Side-chain changes in a minibinder against a DUF3299 protein

The target is a DUF3299 domain-containing protein from Gammaproteobacteria.

Target sequence: MKLFSLCFALCFSALSFAQAPKEIFWEDLIPQGHVQISNQDAASHDGADQNWVQPDLDAPVVTALDGQSVSLPGFVVPLEGDSEVITEFLLVPYFGACIHVPPPPPNQIVHVKIKNGVPIESLYDAITVTGIIKVETWSGELAQTGYTMQAVGVAPFEL

Starting binder sequence: SFEEAKERMRKDIEKAGMDADEVFEILRKNKGGKLFEYQVFLYMRMKNKKRFIKILRMVIKRLKQ

In silico complex, binder last:
Amino acid sequence: MKLFSLCFALCFSALSFAQAPKEIFWEDLIPQGHVQISNQDAASHDGADQNWVQPDLDAPVVTALDGQSVSLPGFVVPLEGDSEVITEFLLVPYFGACIHVPPPPPNQIVHVKIKNGVPIESLYDAITVTGIIKVETWSGELAQTGYTMQAVGVAPFEL
Amino acid sequence: SFEEAKERMRKDIEKAGMDADEVFEILRKNKGGKLFEYQVFLYMRMKNKKRFIKILRMVIKRLKQ
Repeated sequence: MKLFSLCFALCFSALSFAQAPKEIFWEDLIPQGHVQISNQDAASHDGADQNWVQPDLDAPVVTALDGQSVSLPGFVVPLEGDSEVITEFLLVPYFGACIHVPPPPPNQIVHVKIKNGVPIESLYDAITVTGIIKVETWSGELAQTGYTMQAVGVAPFEL
Repeated sequence: SFEEAKERMRKDIEKAGMDADEVFEILRKNKGGKLFEYQVFLYMRMKNKKRFIKILRMVIKRLKQ
């Protein structure tokens, strides 16, 4: 009689393992050991001066992240909206990137689509975005990104 | 410049049928004025001004609630 209870417990363990998105941060989007180069040598061919130019367009990406379920905190740069929510945006590591100051390198920006959308009241505070990240170049009027994400949810960032 | 963008933004808001003085006042009341500056800079960066106005109208509608 107790044998079927044991099998039921094993099924619960498998489900728990499959559900948690990996919590990542902006440094996790930079390959281990890579120095983000605005390095001062003659190869300062990063092309960045203080004009409005996105630096390091060939910044390397972490290919192992492709297709993973992740959560990533950041700030919203709105691109498109529907009714009362923003449905397409850039996720950036600090307030004002792409707006007050030039875009970060492409490995520090994520192009996000989300059907349920970001509530307008969340646009100007940090949020955590949860979804499937892809290693994929996206280009738009404000910036190029080295990552895209199909988001399933957003939440206030509480740290 | 920021001041030139602000004046063009005002005109585009009025063309869209919104009260630009009311819009600016609502934006200035939020985030200690940071929201107003953010929207002027976003206006400067976003080439598609119709899309900017669409997003701004959504923001203003929410903040009036």

All structures and effects described here come from computation, and none has been measured by experiment.

Step 1. The first change is M58F, in the binder's fourth helix, where the methionine lies against the target's G81 to V85 stretch and I120. Predicted binding is reduced, and the variant cannot be placed reliably on the target. A rigid aromatic ring probably fits this surface less easily than a flexible chain. The starting design remains the parent.

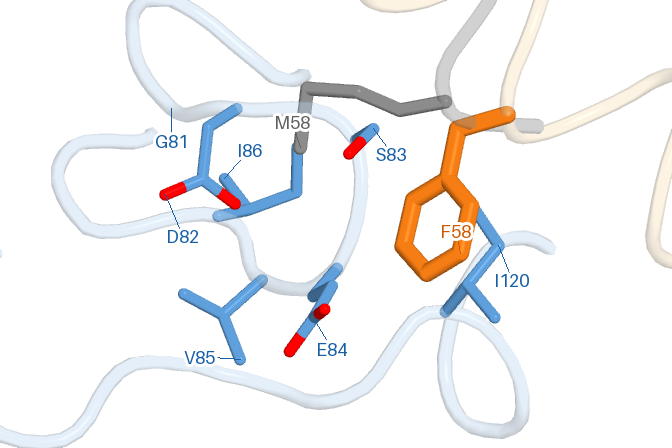
M58F beside target G81 to I86 and I120, with the old side chain in gray, the new one in orange and the target's residues in blue. These views use one predicted model apiece and draw its polar contacts as dashes; the text goes by what most predictions agree on, which may be fewer bonds.

Step 2. M46W replaces a binder loop residue that only grazes target P78, E141 and L142. The design ranks worse, with no dependable binding mode, and is dropped. The loose contact suggests spare room, but perhaps not enough for an indole.

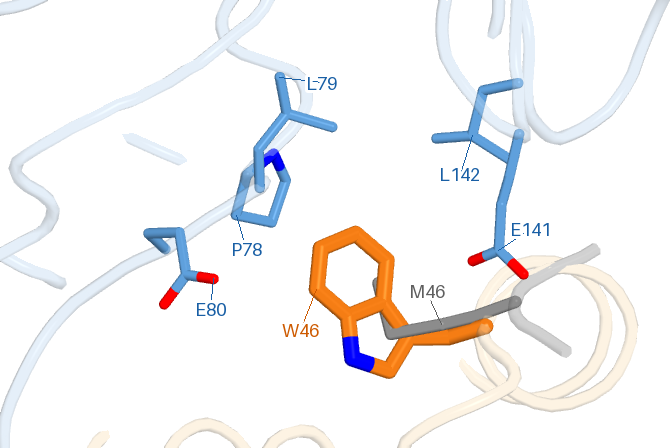
M46W near target P78, E141 and L142.

Step 3. L35A+R45Q alters the binder's third helix. L35 rests on target Y124, while R45 lies against target W52 and I99 and hydrogen-bonds to the I99 backbone. Predicted affinity falls and the docking becomes uncertain, so neither change is kept. Both shorten a contacting side chain, and either could be responsible.

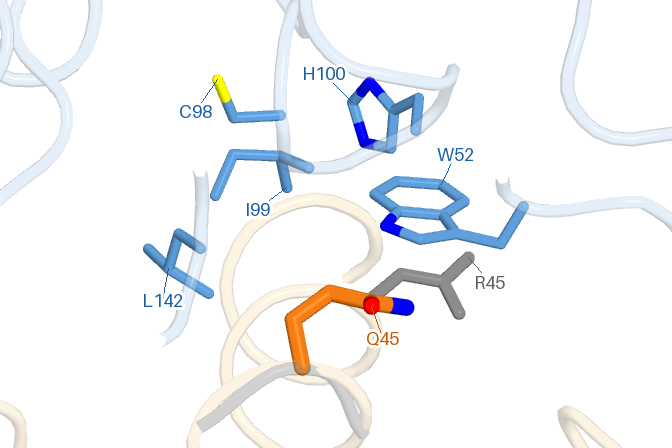
R45Q with target W52, I99 and H100.

Step 4. Y38W is also in the third helix. The tyrosine hydrogen-bonds to the backbone of target V76 and sits among target F95, I99 and Y124. Predicted binding is improved, and this design becomes the parent. The tryptophan gives up the hydrogen bond but keeps the packing and adds target P78. In this hydrophobic patch, a broader ring is apparently worth more than the hydroxyl.

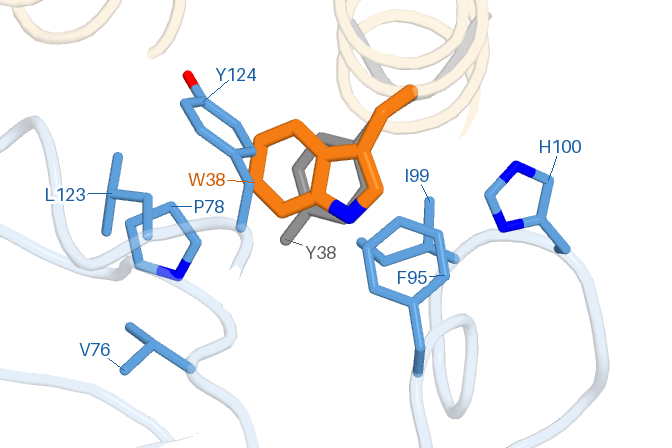
Y38W among target V76, P78, F95, I99 and Y124.

Step 5. In F41M+M58I, the outgoing phenylalanine touches target I99 and H100, and the outgoing methionine touches target G81, S83, E84, V85 and I120. The pair comes out behind in the prediction and is set aside. With no trustworthy model of the complex, the loss cannot be assigned to either the missing ring at 41 or the shorter, branched chain at 58.

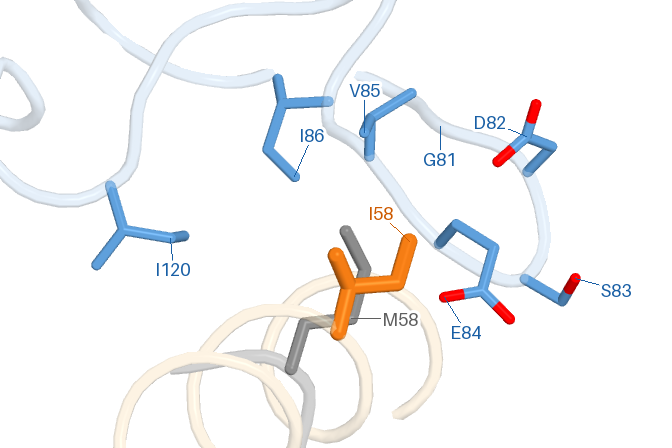
M58I beside target G81 to I86 and I120.

Step 6. K15E+Q39L+M58I spans three binder helices. K15 has no stable contact with the target, Q39 only brushes target Y124, and M58 sits as before. Predicted affinity rises sharply, and all three changes go into the new parent. Neither E15 nor L39 makes a lasting contact, while I58 settles on target G81, V85 and I86. Elsewhere, binder L42 reaches target P78, R51 reaches target L79, and the N48 backbone hydrogen-bonds to target E141. The binder may be seating better as a whole. Since M58I was also part of the previous step, its value may depend on the accompanying changes, and no single one can take the credit.

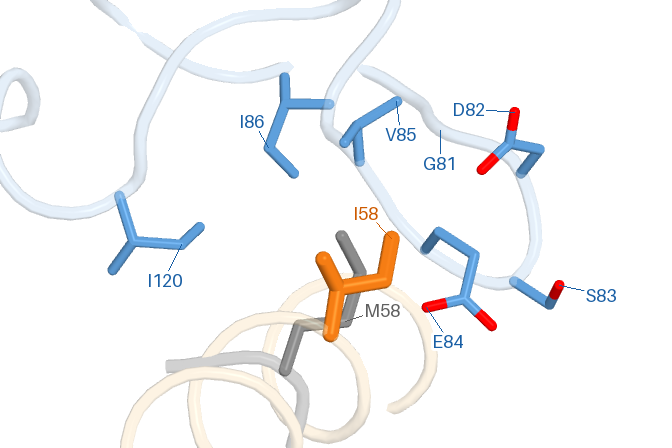
M58I with target G81, V85, I86 and their neighbors.

Step 7. K31Y+I55R changes a loop lysine that lies on target Y124 and forms a salt bridge with target D125, along with a fourth-helix isoleucine nestled against target P78, L79 and I86. The design ranks much worse, has no credible placement and is discarded. Losing the salt bridge and pushing a charge into a nonpolar site are both plausible causes.

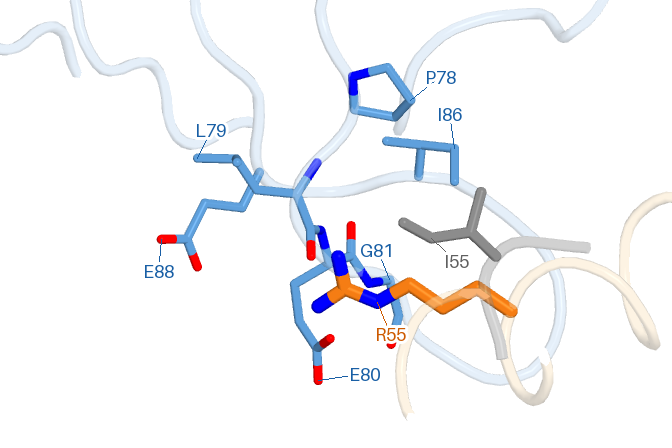
I55R, laid onto the parent's pose, with target P78, L79 and I86.

Step 8. Next is F41M+M46Y. Binder F41 contacts target I99 and H100, and M46 now leans on target L142. This pair comes out ahead in the prediction and is carried forward. M41 holds only H100, and binder R51 loses target L79, but Y46 lies against target E141 and L142 and hydrogen-bonds to the P78 backbone. Tyrosine may suit this spot because it is narrower than the tryptophan of step 2 and has a hydroxyl at its tip, although its effect is not separated from that of F41M.

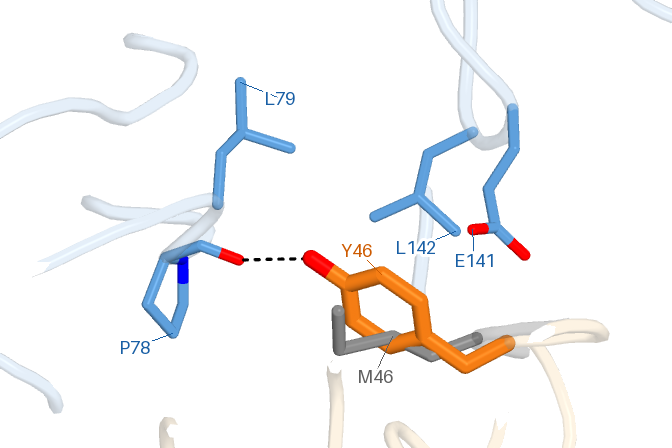
M46Y among target P78, L79, E141 and L142.

Step 9. K31N+R62Y replaces the lysine on target Y124 and D125 and a fourth-helix arginine lying across target E84 and I120. Predicted binding is greatly reduced, no convincing complex emerges, and the parent stays. Each change removes a positive charge near an acidic target residue, but their shares in the loss are unknown.

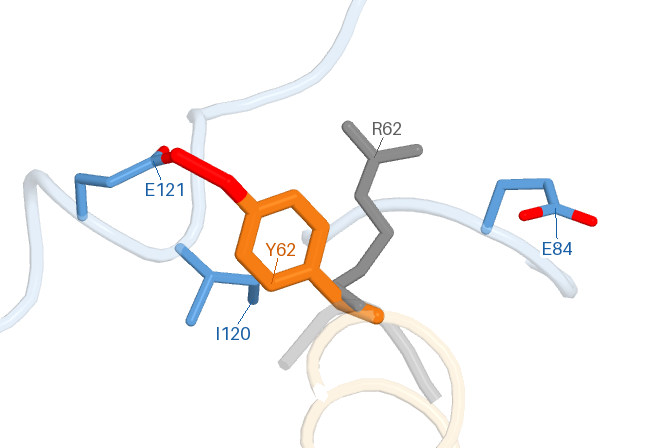
R62Y near target E84, I120 and E121.

Step 10. K31M alone changes the same lysine, with its packing on target Y124 and its salt bridge to D125. Predicted affinity falls steeply, the binder's position becomes uncertain, and the change is rejected. Methionine keeps a long, flexible chain but has no charge, so the salt bridge is probably what matters. That loss could also account for steps 7 and 9.

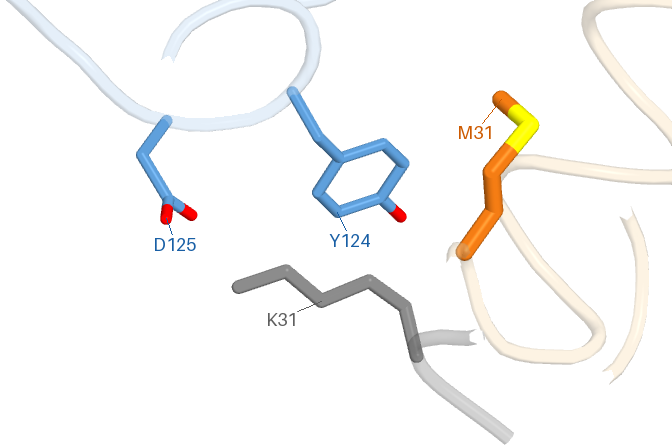
K31M, laid onto the parent's pose, with target Y124 and D125.

Step 11. N48Y alters a binder loop residue whose backbone hydrogen-bonds to target E141. The variant ranks far below the parent, without a reliable docking, and is dropped. The contacts do not explain this, since tyrosine has the same backbone. Asparagine often supports tight turns, so it may be holding the loop in shape.

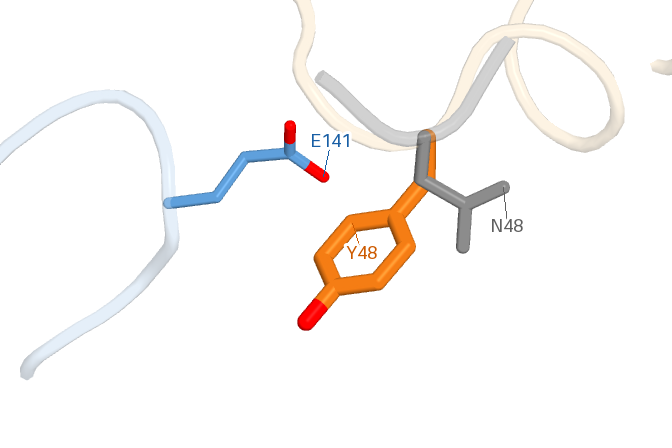
N48Y, laid onto the parent's pose, beside target E141.

Step 12. I55M+L63V changes two residues of the fourth helix: I55, on target P78, L79 and I86, and L63, on target I120. The design comes out far behind in the prediction, with no well-defined binding mode, and is not kept. Both replacements are hydrophobic, which suggests that shape or reach matters at one or both sites.

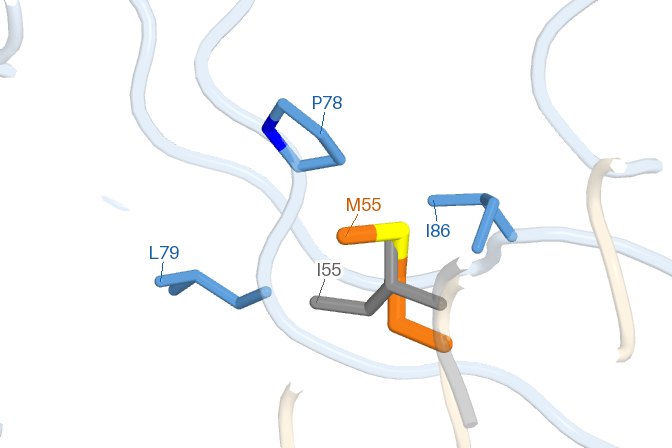
I55M with target P78, L79 and I86.

Step 13. W38Y restores the original tyrosine in place of a tryptophan that now touches target P78, F95, I99, L123 and Y124. Predicted binding is strongly reduced, so W38 stays. The tyrosine regains the hydrogen bond to the target's V76 backbone but lets go of Y124. Binder L35 picks up that target residue, while L42 loses target I99. As in step 4, filling the patch seems to count for more than the hydrogen bond.

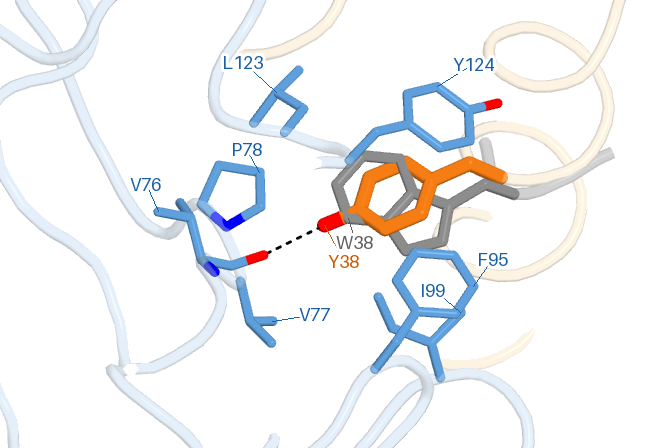
W38Y among target V76, P78, F95, I99, L123 and Y124.

Step 14. W38F+N48I+R62H replaces the tryptophan in that patch, the asparagine whose backbone binds target E141, and the arginine on target E84 and I120. Predicted affinity falls a long way, the complex cannot be modelled with confidence, and the parent is retained. A smaller ring at 38 and the loss of N48 both echo earlier setbacks, so little can be concluded about histidine at 62.

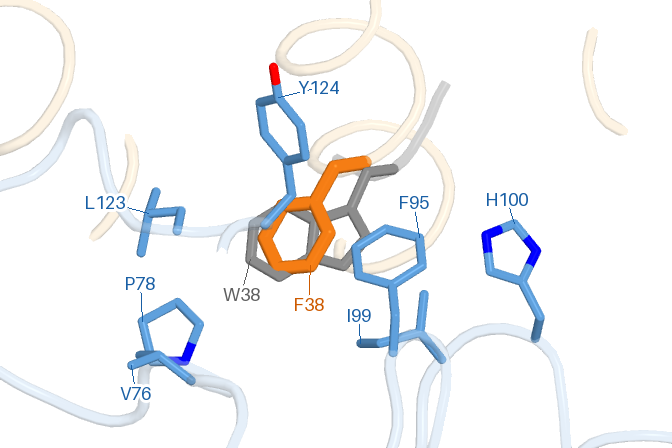
W38F with target P78, F95, I99, L123 and Y124.

Step 15. In K34E+W38Y+I58M, binder K34 starts on target Y124, W38 in its hydrophobic patch, and I58 on target G81, D82, V85 and I86. The combination ranks much worse and is discarded. E34 hardly reaches Y124, Y38 bonds to the V76 backbone but loses P78 and Y124, and M58 retains only G81. The fourth helix seems to shift: binder R62 and Q65 gain polar contacts to target E121 and E84, while K54, K61 and L63 lose their respective links to target G81, E84 and I120. W38Y was costly by itself, so the other changes need not be to blame.

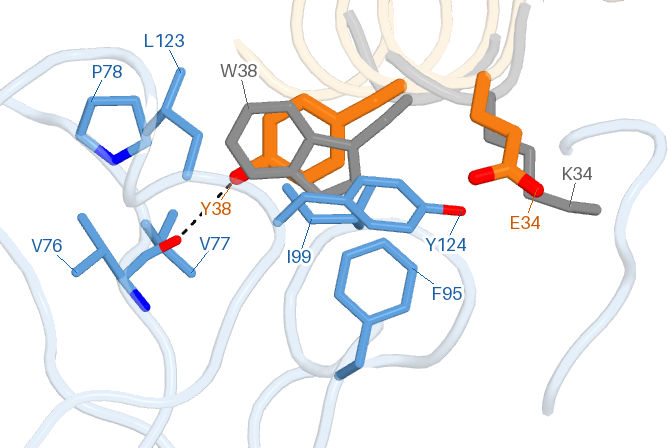
W38Y and K34E with target V76, P78, F95, I99, L123 and Y124.

Step 16. I58H changes the isoleucine that sits on target G81, D82, V85 and I86. Predicted binding is heavily reduced, with no secure placement, and I58 is kept. A flat, polar imidazole is probably a poor match for the target's valine and isoleucine. With step 1, this suggests that the site disfavors rings.

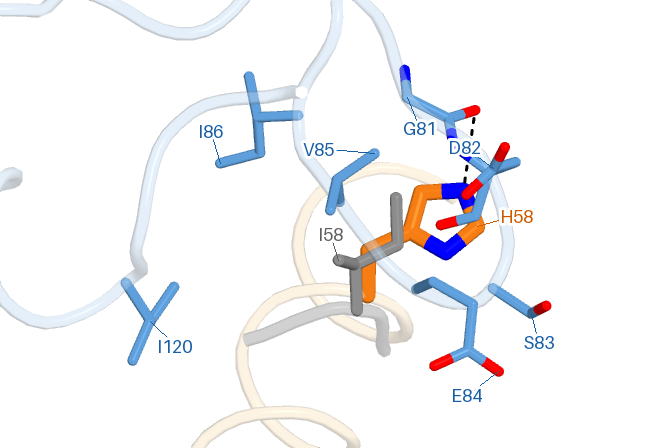
I58H beside target G81, D82, V85 and I86.

Step 17. K29E+R62M pairs a second-helix lysine that has no persistent target contact with the arginine on target E84 and I120. Predicted affinity rises, and this becomes the parent. E29 also stays clear of the target, while M62 lies on target V85 and I120. Binder V59 gains target L123, and K54 loses its hydrogen bond to the target's G81 backbone. A flexible nonpolar chain plausibly suits the hydrophobic surface beside position 62, though K29E may contribute indirectly.

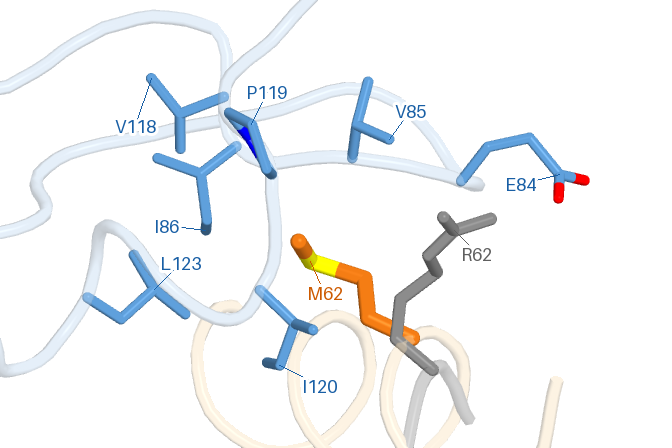
R62M with target E84, V85, I120 and L123.

Step 18. I55V trims one carbon from the binder residue resting on target P78 and L79. The variant comes out well behind in the prediction, by a large margin and without a reliable pose, and is rejected. Valine keeps the branching but loses reach, so the site appears to need a close fit. This would also be consistent with steps 7 and 12.

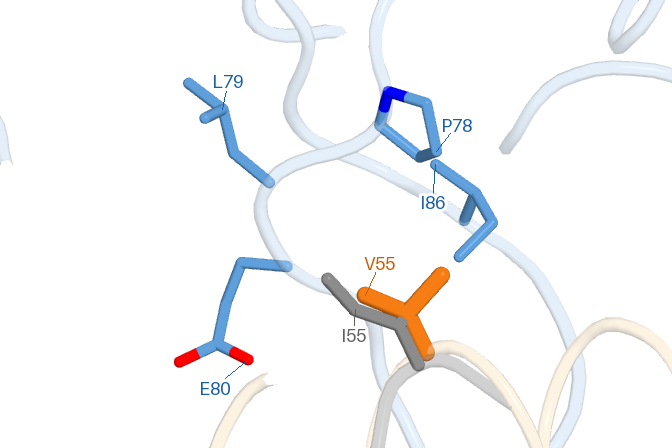
I55V, laid onto the parent's pose, with target P78, L79 and I86.

The best design is the one from step 17, which carries K15E+K29E+Y38W+Q39L+F41M+M46Y+M58I+R62M. It ranks far better than the start, and its interface is predicted with confidence.

Final binder sequence: SFEEAKERMRKDIEEAGMDADEVFEILRENKGGKLFEWLVMLYMRYKNKKRFIKILRIVIKMLKQ

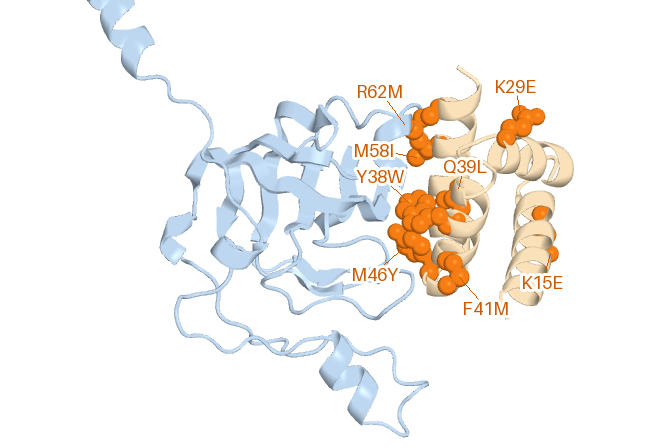
The whole final complex, with the target in pale blue, the binder in pale orange and the side chains that differ from the start as orange spheres.

For this target, the predictions favor a closely fitted hydrophobic center. Binder position 38 does best with tryptophan, spanning target P78, F95, I99, L123 and Y124, with L42 alongside. Position 55 favors isoleucine against target P78 and L79. The best design continues this surface with I58, V59, M62 and L63 over target V85, I86, I120 and L123, although I58 and M62 only ever gained in company with other changes.

Around that center, the predictions favor specific polar contacts, most clearly a lysine at binder position 31 paired with target D125. Asparagine is preferred at 48, in the loop whose backbone binds target E141. The best model also has binder R45 and Y46 bonding to the target backbone at I99 and P78, R51 and K54 pairing with target E80, and K61 pairing with target E84, though none of these contacts was tested alone.

The changes to avoid, on these predictions, are a smaller ring at binder position 38, a neutral residue at 31, tryptophan at 46, a bulky hydrophobic replacement for N48, a shorter side chain at 55 and an aromatic ring at 58. Combinations are best judged whole, since F41M and M58I come out behind together, yet each belongs to the best design.